Side-chain swaps in a minibinder against a bacterial DUF2250 domain-containing protein

The site on this bacterial DUF2250 domain-containing protein posed a problem of mixed chemistry. Its helices and loops placed nonpolar and aromatic side chains among charged ones, so a binder had to cover greasy surface without leaving buried polar groups unpaired. Every structure and binding outcome described here was computed, and none came from experiment.

Target sequence: MKFVFEGHEYELSDLELKILKYHKIMGPDYSKLISHRFHISLQEAFDIHKKLLSMGLLQKVTAPIINYHSKDKRLKSLKHRNHTYYDLSRTGKLLLREYERQIKEIELELEFPYKR

Starting sequence of the 94-residue helical binder: NKQEERDLDLVEMYLEFFIDKYYYFKQKFKDMGNFDDKDKFIKQMNIFAEWMKKIIKKVLELDGVSKEFVELALIFADEIHNDKLNKALKEYDQ

Folding the sequences together gives this model.
């Protein structure tokens, strides 16, 4: 779908819009988590994160979430694997808000990550 | 067997994910203003809280989860039990 925002045309699939919405709700995450959450291949999650980054809608973030507020040393020792974390950029936040205002609210259903 | 190995990998990944997101959402809920869409946020958080319970239960049930992750699941379960966010999520779900 093509969407004009701040004088720029953005071509975004339904899945790409859902991944933007995911980051609005869930915050920073890395491509492997996205692949599991959306039931897509790791390569597809990489490609989507790369595309959205190149469009200025995502940004790379340091893993500030590693700084847990818990004082328990063992919780702090659960340092995340060496992953690249992505989150919405300022442009991504504003684009998503305007999209949902003009077009439709993006519905995101987060399922349990695996089934027996 | 291979299914149990994949379950172990996923369980450990999701335990880390939920610990991370617990603190993220605790801060996000604290920062929400009166005009934010709290009802939609709370509905999503109740679904998420059910997943948190399931992953902790899974960590405690599966053979082969490292002792470190079992201990972390117990610590995390205790920590969220006494937190205002967890209490609010439980009340909304009921």
């Amino acid at each position: 779908m093509k969407f004009v925002f701040e004088g720029h045309e953005y071509e975004l699939s339904d899945l790409e819009l859902k991944i933007l919405k995911y980051h609005k709700i869930m915050g920073p995450d890395y491509s492997k988590l996205i692949s599991h959450r959306f039931h897509i291949s790791l390569q597809e999650a990489f490609d989507i994160h790369k595309k959205l980054l190149s469009m200025g809608l995502l940004q790379k973030v340091t893993a500030p979430i590693i700084n847990y507020h818990s004082k328990d040393k063992r919780l702090k020792s659960l340092k995340h694997r060496n992953h690249t974390y992505y989150d919405l950029s300022r442009t991504g936040k504003l684009l998503l808000r305007e999209y949902e205002r003009q077009i439709k609210e993006i519905e995101l259903e987060l399922e349990f990550p695996y089934k027996r | 067997n291979k299914q149990e190995e994949r379950d172990l990998d996923l369980v450990e990944m999701y335990l880390e994910f939920f610990i991370d997101k617990y603190y993220y959402f605790k801060q996000k809920f604290k920062d929400m203003g009166n005009f934010d869409d709290k009802d939609k946020f709370i509905k999503q958080m109740n679904i998420f809280a059910e997943w948190m319970k399931k992953i902790i239960k899974k960590v405690l049930e599966l053979d082969g989860v490292s002792k470190e992750f079992v201990e972390l699941a117990l610590i995390f379960a205790d920590e969220i039990h006494n937190d205002k966010l967890n209490k609010a999520l439980k009340e909304y779900d009921q």

Each candidate carried one swap and was compared with the baseline, the best design up to that point. A swap was carried forward only when it produced a new baseline.

The first candidate, Lys40→Thr in binder helix 2, replaced a lysine that formed a salt bridge with target Glu105 and lay near target Lys21. As a result of the swap, predicted affinity held. Threonine made no lasting target contact, so losing an attraction may have been offset by losing a repulsion.

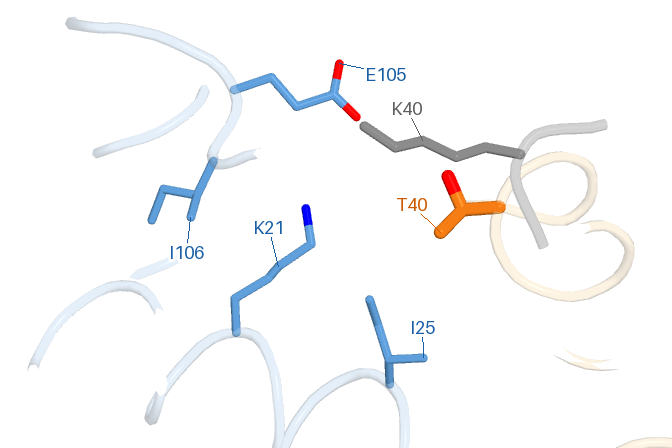
Lys40→Thr near target Lys21, Ile25, Glu105 and Ile106, with the old side chain gray, the new one orange and target residues blue. In every panel, a dashed line is a polar contact in that particular model; the discussion ignores those that don't recur across predictions.

Leu62→Arg changed a helix 2 residue that had no consistent contact with the target. Modelled binding was improved, and this candidate became the baseline. The arginine hydrogen-bonded to the backbone of target His36 and both bonded to and lay against target His39. Its long, hydrogen-donating side chain probably reached partners unavailable to leucine, although the binder also shifted and rearranged other contacts.

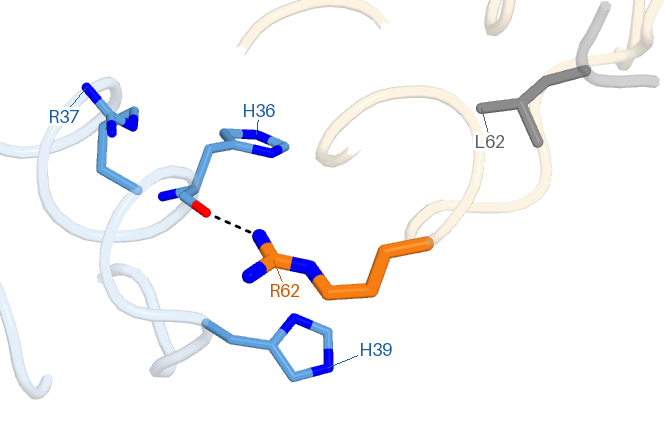
Leu62→Arg near target His36, Arg37 and His39, with the old binder superimposed on the new pose.

Lys28→Thr shortened a helix 1 residue that only grazed target Ile25. The swap made no appreciable difference to predicted binding. Threonine did not engage the target, and the lysine had apparently contributed little.

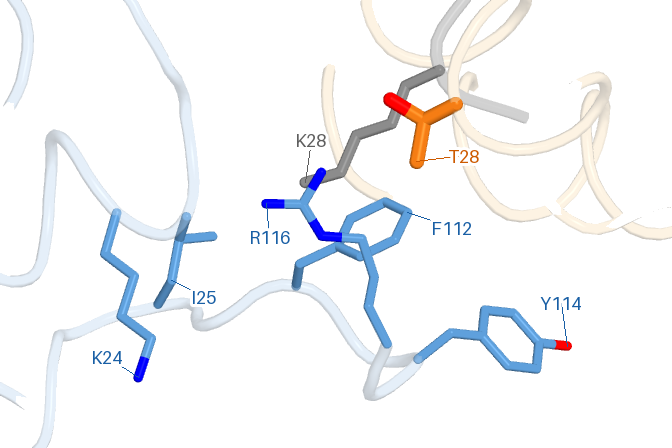
Lys28→Thr with target Lys24, Ile25 and Tyr114.

Lysine replaced an aromatic residue in Tyr14→Lys, where the helix 1 tyrosine had rested against target Leu33 and His36. The computed call was that binding was sharply down. Lysine only brushed those residues, suggesting that a flexible, charged chain could not replace the ring's broad packing surface.

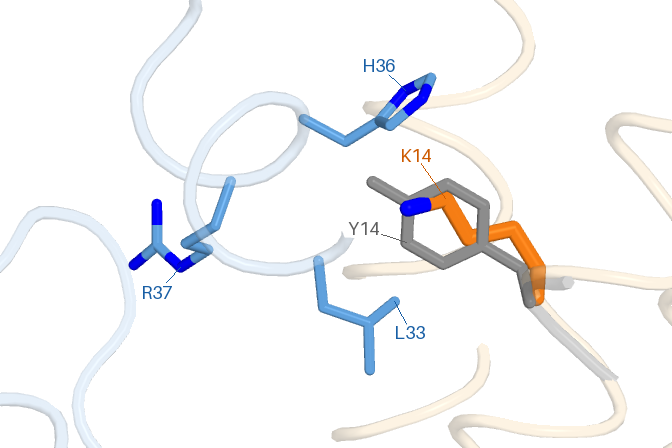
Tyr14→Lys with target Leu33, His36 and Arg37.

Phe29→Val removed a helix 1 ring that lay against target Tyr114. Predicted affinity decreased as a result. Valine had no stable target contact, and its short, β-branched side chain may also have suited the helix or its local packing poorly.

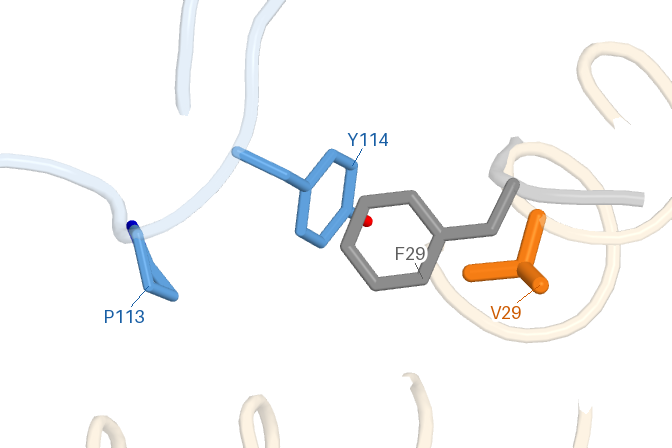
Phe29→Val with target Pro113 and Tyr114.

Glu5→Asp altered a residue early in helix 1 that had no regular partner on the target. Binding was preserved in the prediction. Aspartate likewise found no partner, consistent with a charge-conserving change outside the interface.

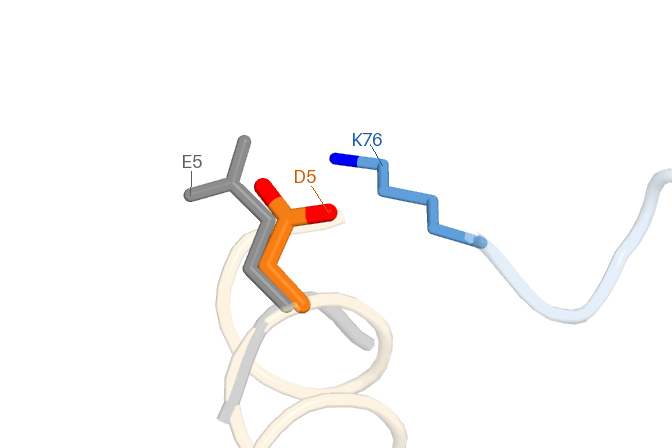
Glu5→Asp with target Lys76.

Tyr14→Asp put a short acid in place of the ring that contacted target Leu33 and His36. It hurt predicted binding severely. Aspartate formed a salt bridge with target Arg37 and a hydrogen bond with target Tyr114, while the binder shifted position. The new polar contacts evidently did not compensate. With either charge disfavored here, the missing aromatic packing was the likelier cause.

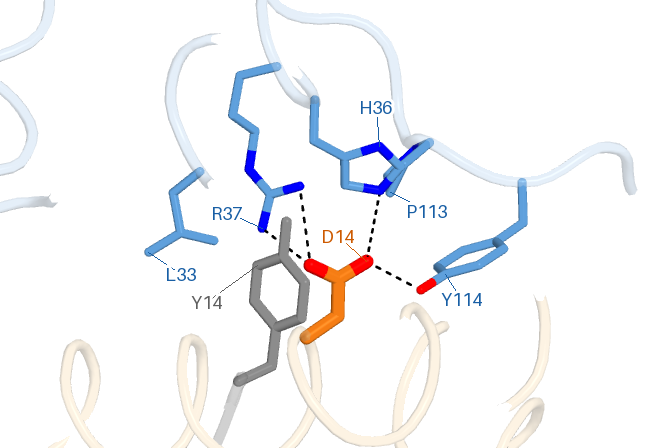
Tyr14→Asp with target Leu33, His36, Arg37 and Tyr114.

Phe25→Ala cut back a helix 1 ring that pressed against target Met26. The prediction put binding far below the baseline. Alanine touched target Tyr114 instead, and binder Trp51 also lost contact with Met26. Methionine packs favorably against aromatic rings, so uncovering it probably accounted for the drop.

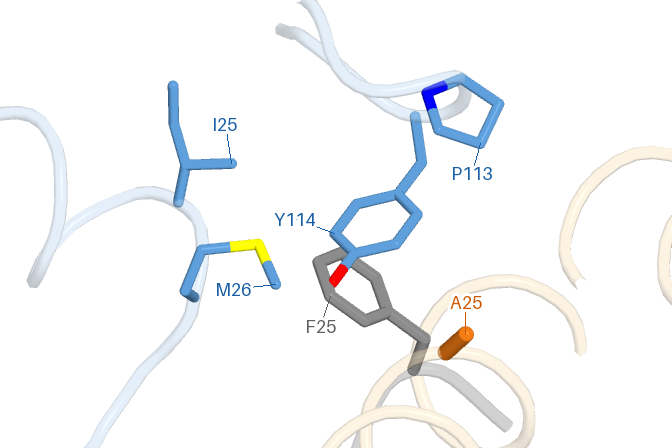
Phe25→Ala with target Met26, Pro113 and Tyr114.

Lys21→Val replaced a binder lysine in helix 1 that lay along target Met26, hydrogen-bonded to the backbone of Met26 and Pro28, and paired with target Asp29. Computed affinity decreased greatly. The candidate could not be placed reliably on the target, so its contacts were unknown. Valine lacks an ammonium group, and the backbone carbonyls and acid of that target loop were presumably left without their partner.

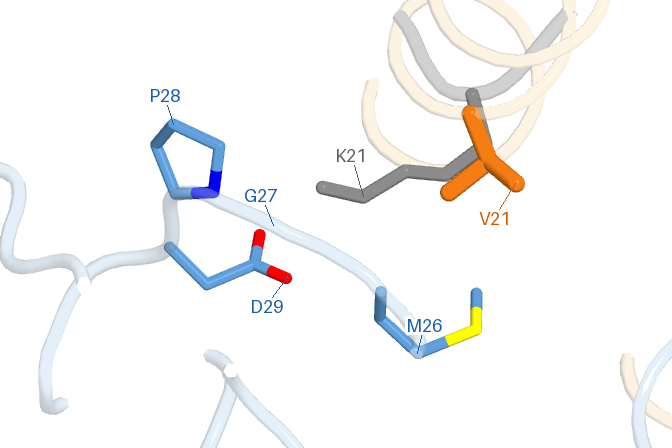
Lys21→Val, overlaid on the baseline pose, with target Met26, Gly27, Pro28 and Asp29.

Asp20→Leu removed a helix 1 acid that touched target Pro64 and sat near the like charge of target Asp29. Modelled binding was impaired. Leucine kept the Pro64 contact and reached target Tyr85, but binder Trp51 and Lys58 lost contacts with target Glu111 and Glu109, respectively. Those losses may have outweighed the relief of repulsion, since the local contacts did not explain the result.

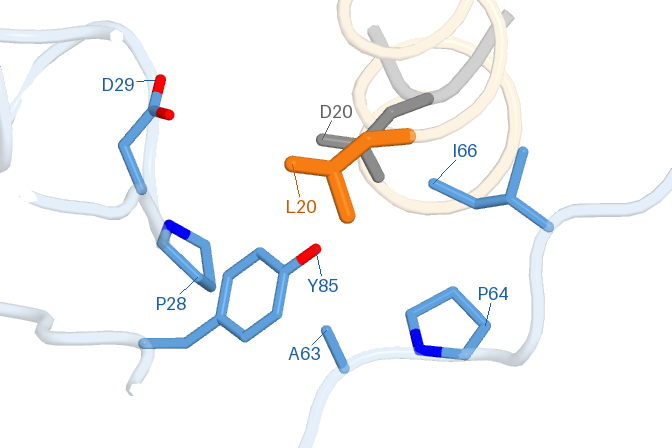
Asp20→Leu with target Asp29, Pro64 and Tyr85.

Lys21→Ile placed a hydrophobe larger than valine where the binder's lysine had engaged target Met26, Pro28 and Asp29. It hurt predicted binding greatly. Again no dependable arrangement of the complex emerged, suggesting that added nonpolar bulk could not stand in for lysine's reach, charge and hydrogen bonds.

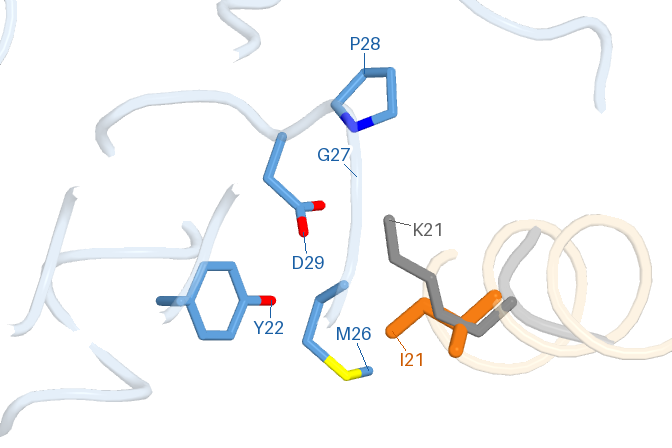
Lys21→Ile, overlaid on the baseline pose, with target Tyr22, Met26, Pro28 and Asp29.

Phe25→Val exchanged the ring beside target Met26 for a branched aliphatic group. The computed call was a steep fall in binding. Like alanine, valine met target Tyr114 rather than Met26. Hydrophobicity alone thus seemed insufficient without the size or shape of the ring.

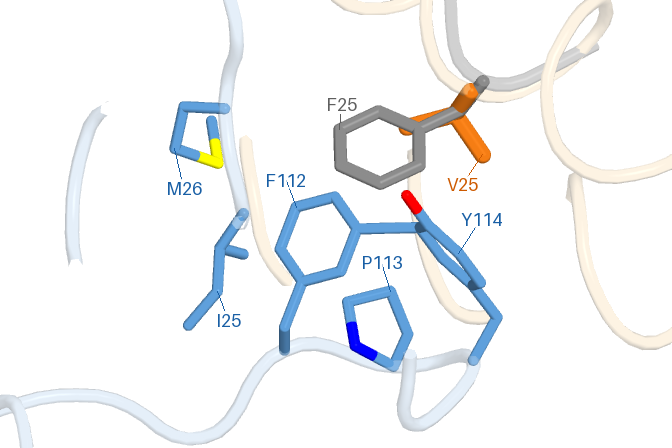
Phe25→Val with target Met26, Phe112, Pro113 and Tyr114.

Phe29→Met replaced the ring next to target Tyr114 with a flexible, unbranched chain. Predicted affinity held. Methionine lost the Tyr114 contact just as valine had, so that loss alone could not explain valine's penalty. Methionine's greater length or better fit to a helix may have made the difference.

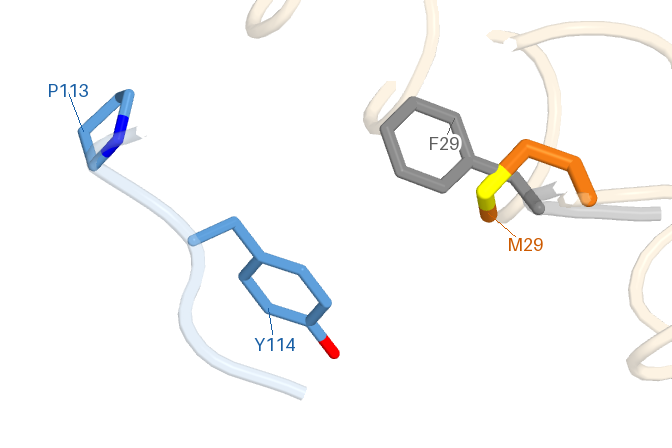
Phe29→Met with target Pro113 and Tyr114.

Leu15→Gly deleted a helix 1 side chain that leaned on target Leu75. Computed binding was improved, and Gly15 joined Arg62 in the baseline. Glycine made no persistent contact itself, but binder Leu72 now met Leu75, binder Met52 reached target Met26, and binder Glu68 paired with target Arg74. Removing bulk may have let the neighboring helices settle against the target, despite glycine's usual cost to helix stability.

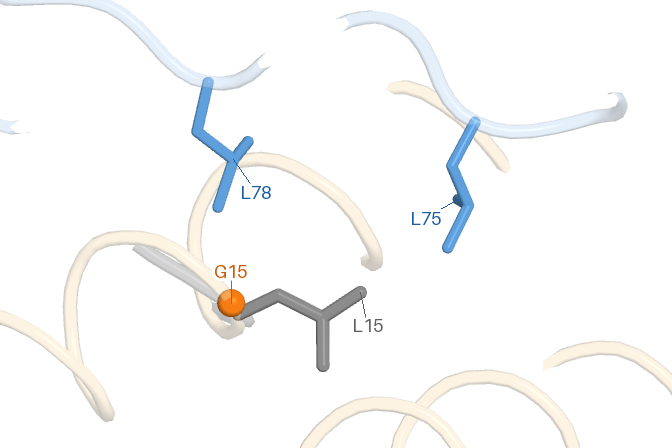
Leu15→Gly with target Leu75 and Leu78.

Val59→Asp introduced an acid in helix 2, where valine had only skimmed target His36 and Arg37. It helped predicted binding and was added to the baseline. Aspartate lay against Arg37 and formed a salt bridge with it, while binder Asp9 paired with target Lys32. Charge complementarity was the likely benefit, even though the recently gained contacts of binder Met52 and Glu68 disappeared.

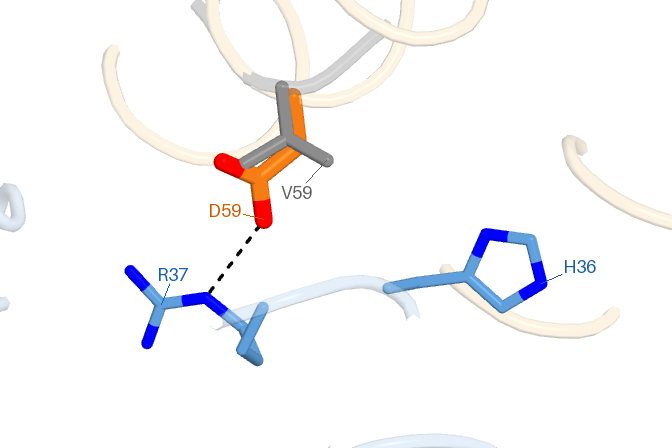
Val59→Asp with target His36 and Arg37.

Phe17→Trp enlarged a helix 1 ring nestled among target Met26, Leu33 and Arg37. Modelled binding was preserved, and the baseline kept phenylalanine. Tryptophan retained that packing and added hydrogen bonds to target Tyr22 and Asp29. These may only have repaid the cost of taking polar groups out of water.

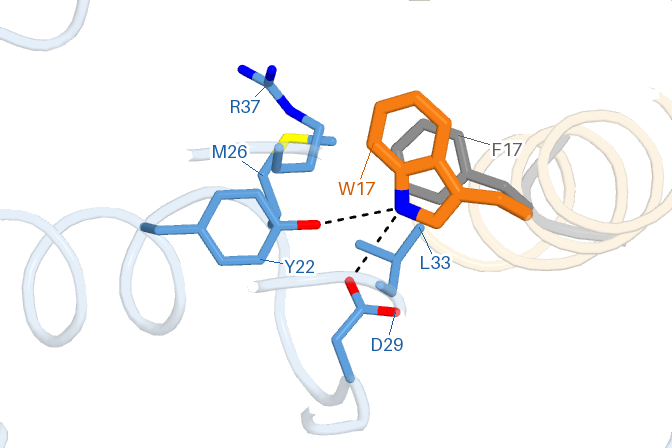
Phe17→Trp with target Tyr22, Met26, Asp29, Leu33 and Arg37.

The best design overall combined Leu15→Gly, Val59→Asp and Leu62→Arg. It ranked far above the starting design in predicted binding, and its interface was modelled with confidence.

Final sequence: NKQEERDLDLVEMYGEFFIDKYYYFKQKFKDMGNFDDKDKFIKQMNIFAEWMKKIIKKDLERDGVSKEFVELALIFADEIHNDKLNKALKEYDQ

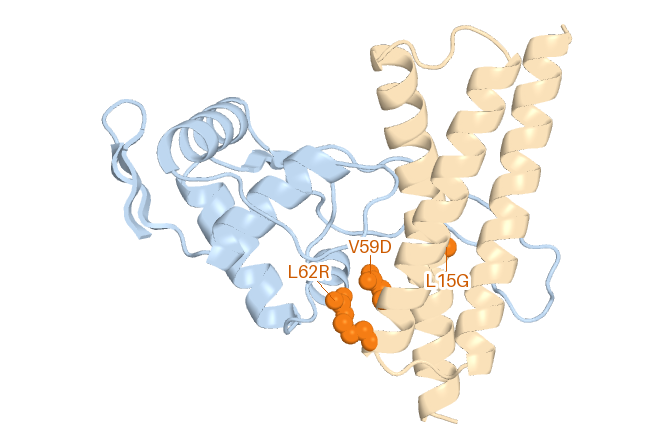
The final complex, with the target pale blue, the binder pale orange and the side chains that differ from the start as orange spheres.

Taken together, the predictions favored an interface built on binder helix 1. Position 21 called for lysine, which served the backbone carbonyls and acid of the target's Met26–Asp29 segment. Positions 14 and 25 favored aromatic rings, facing target Leu33 and Met26, respectively, while position 17 accepted phenylalanine or tryptophan. On binder helix 2, the predictions favored polar partners for the target's His36–His39 stretch, with aspartate at 59 opposite Arg37 and arginine at 62 donating hydrogen bonds to the backbone. Glycine was preferred to leucine at binder position 15. Helix 3 added packing around target Tyr68 and Leu75, although no swap tested its importance.

The predictions most strongly disfavored charged replacements for binder Tyr14, branched hydrophobes in place of binder Lys21 and small side chains at position 25, with lesser penalties for leucine at 20 and valine at 29. The swaps tried at binder positions 5, 28 and 40 mattered little. New polar contacts were favored where they recruited a largely idle position, and not where they came at the expense of aromatic packing.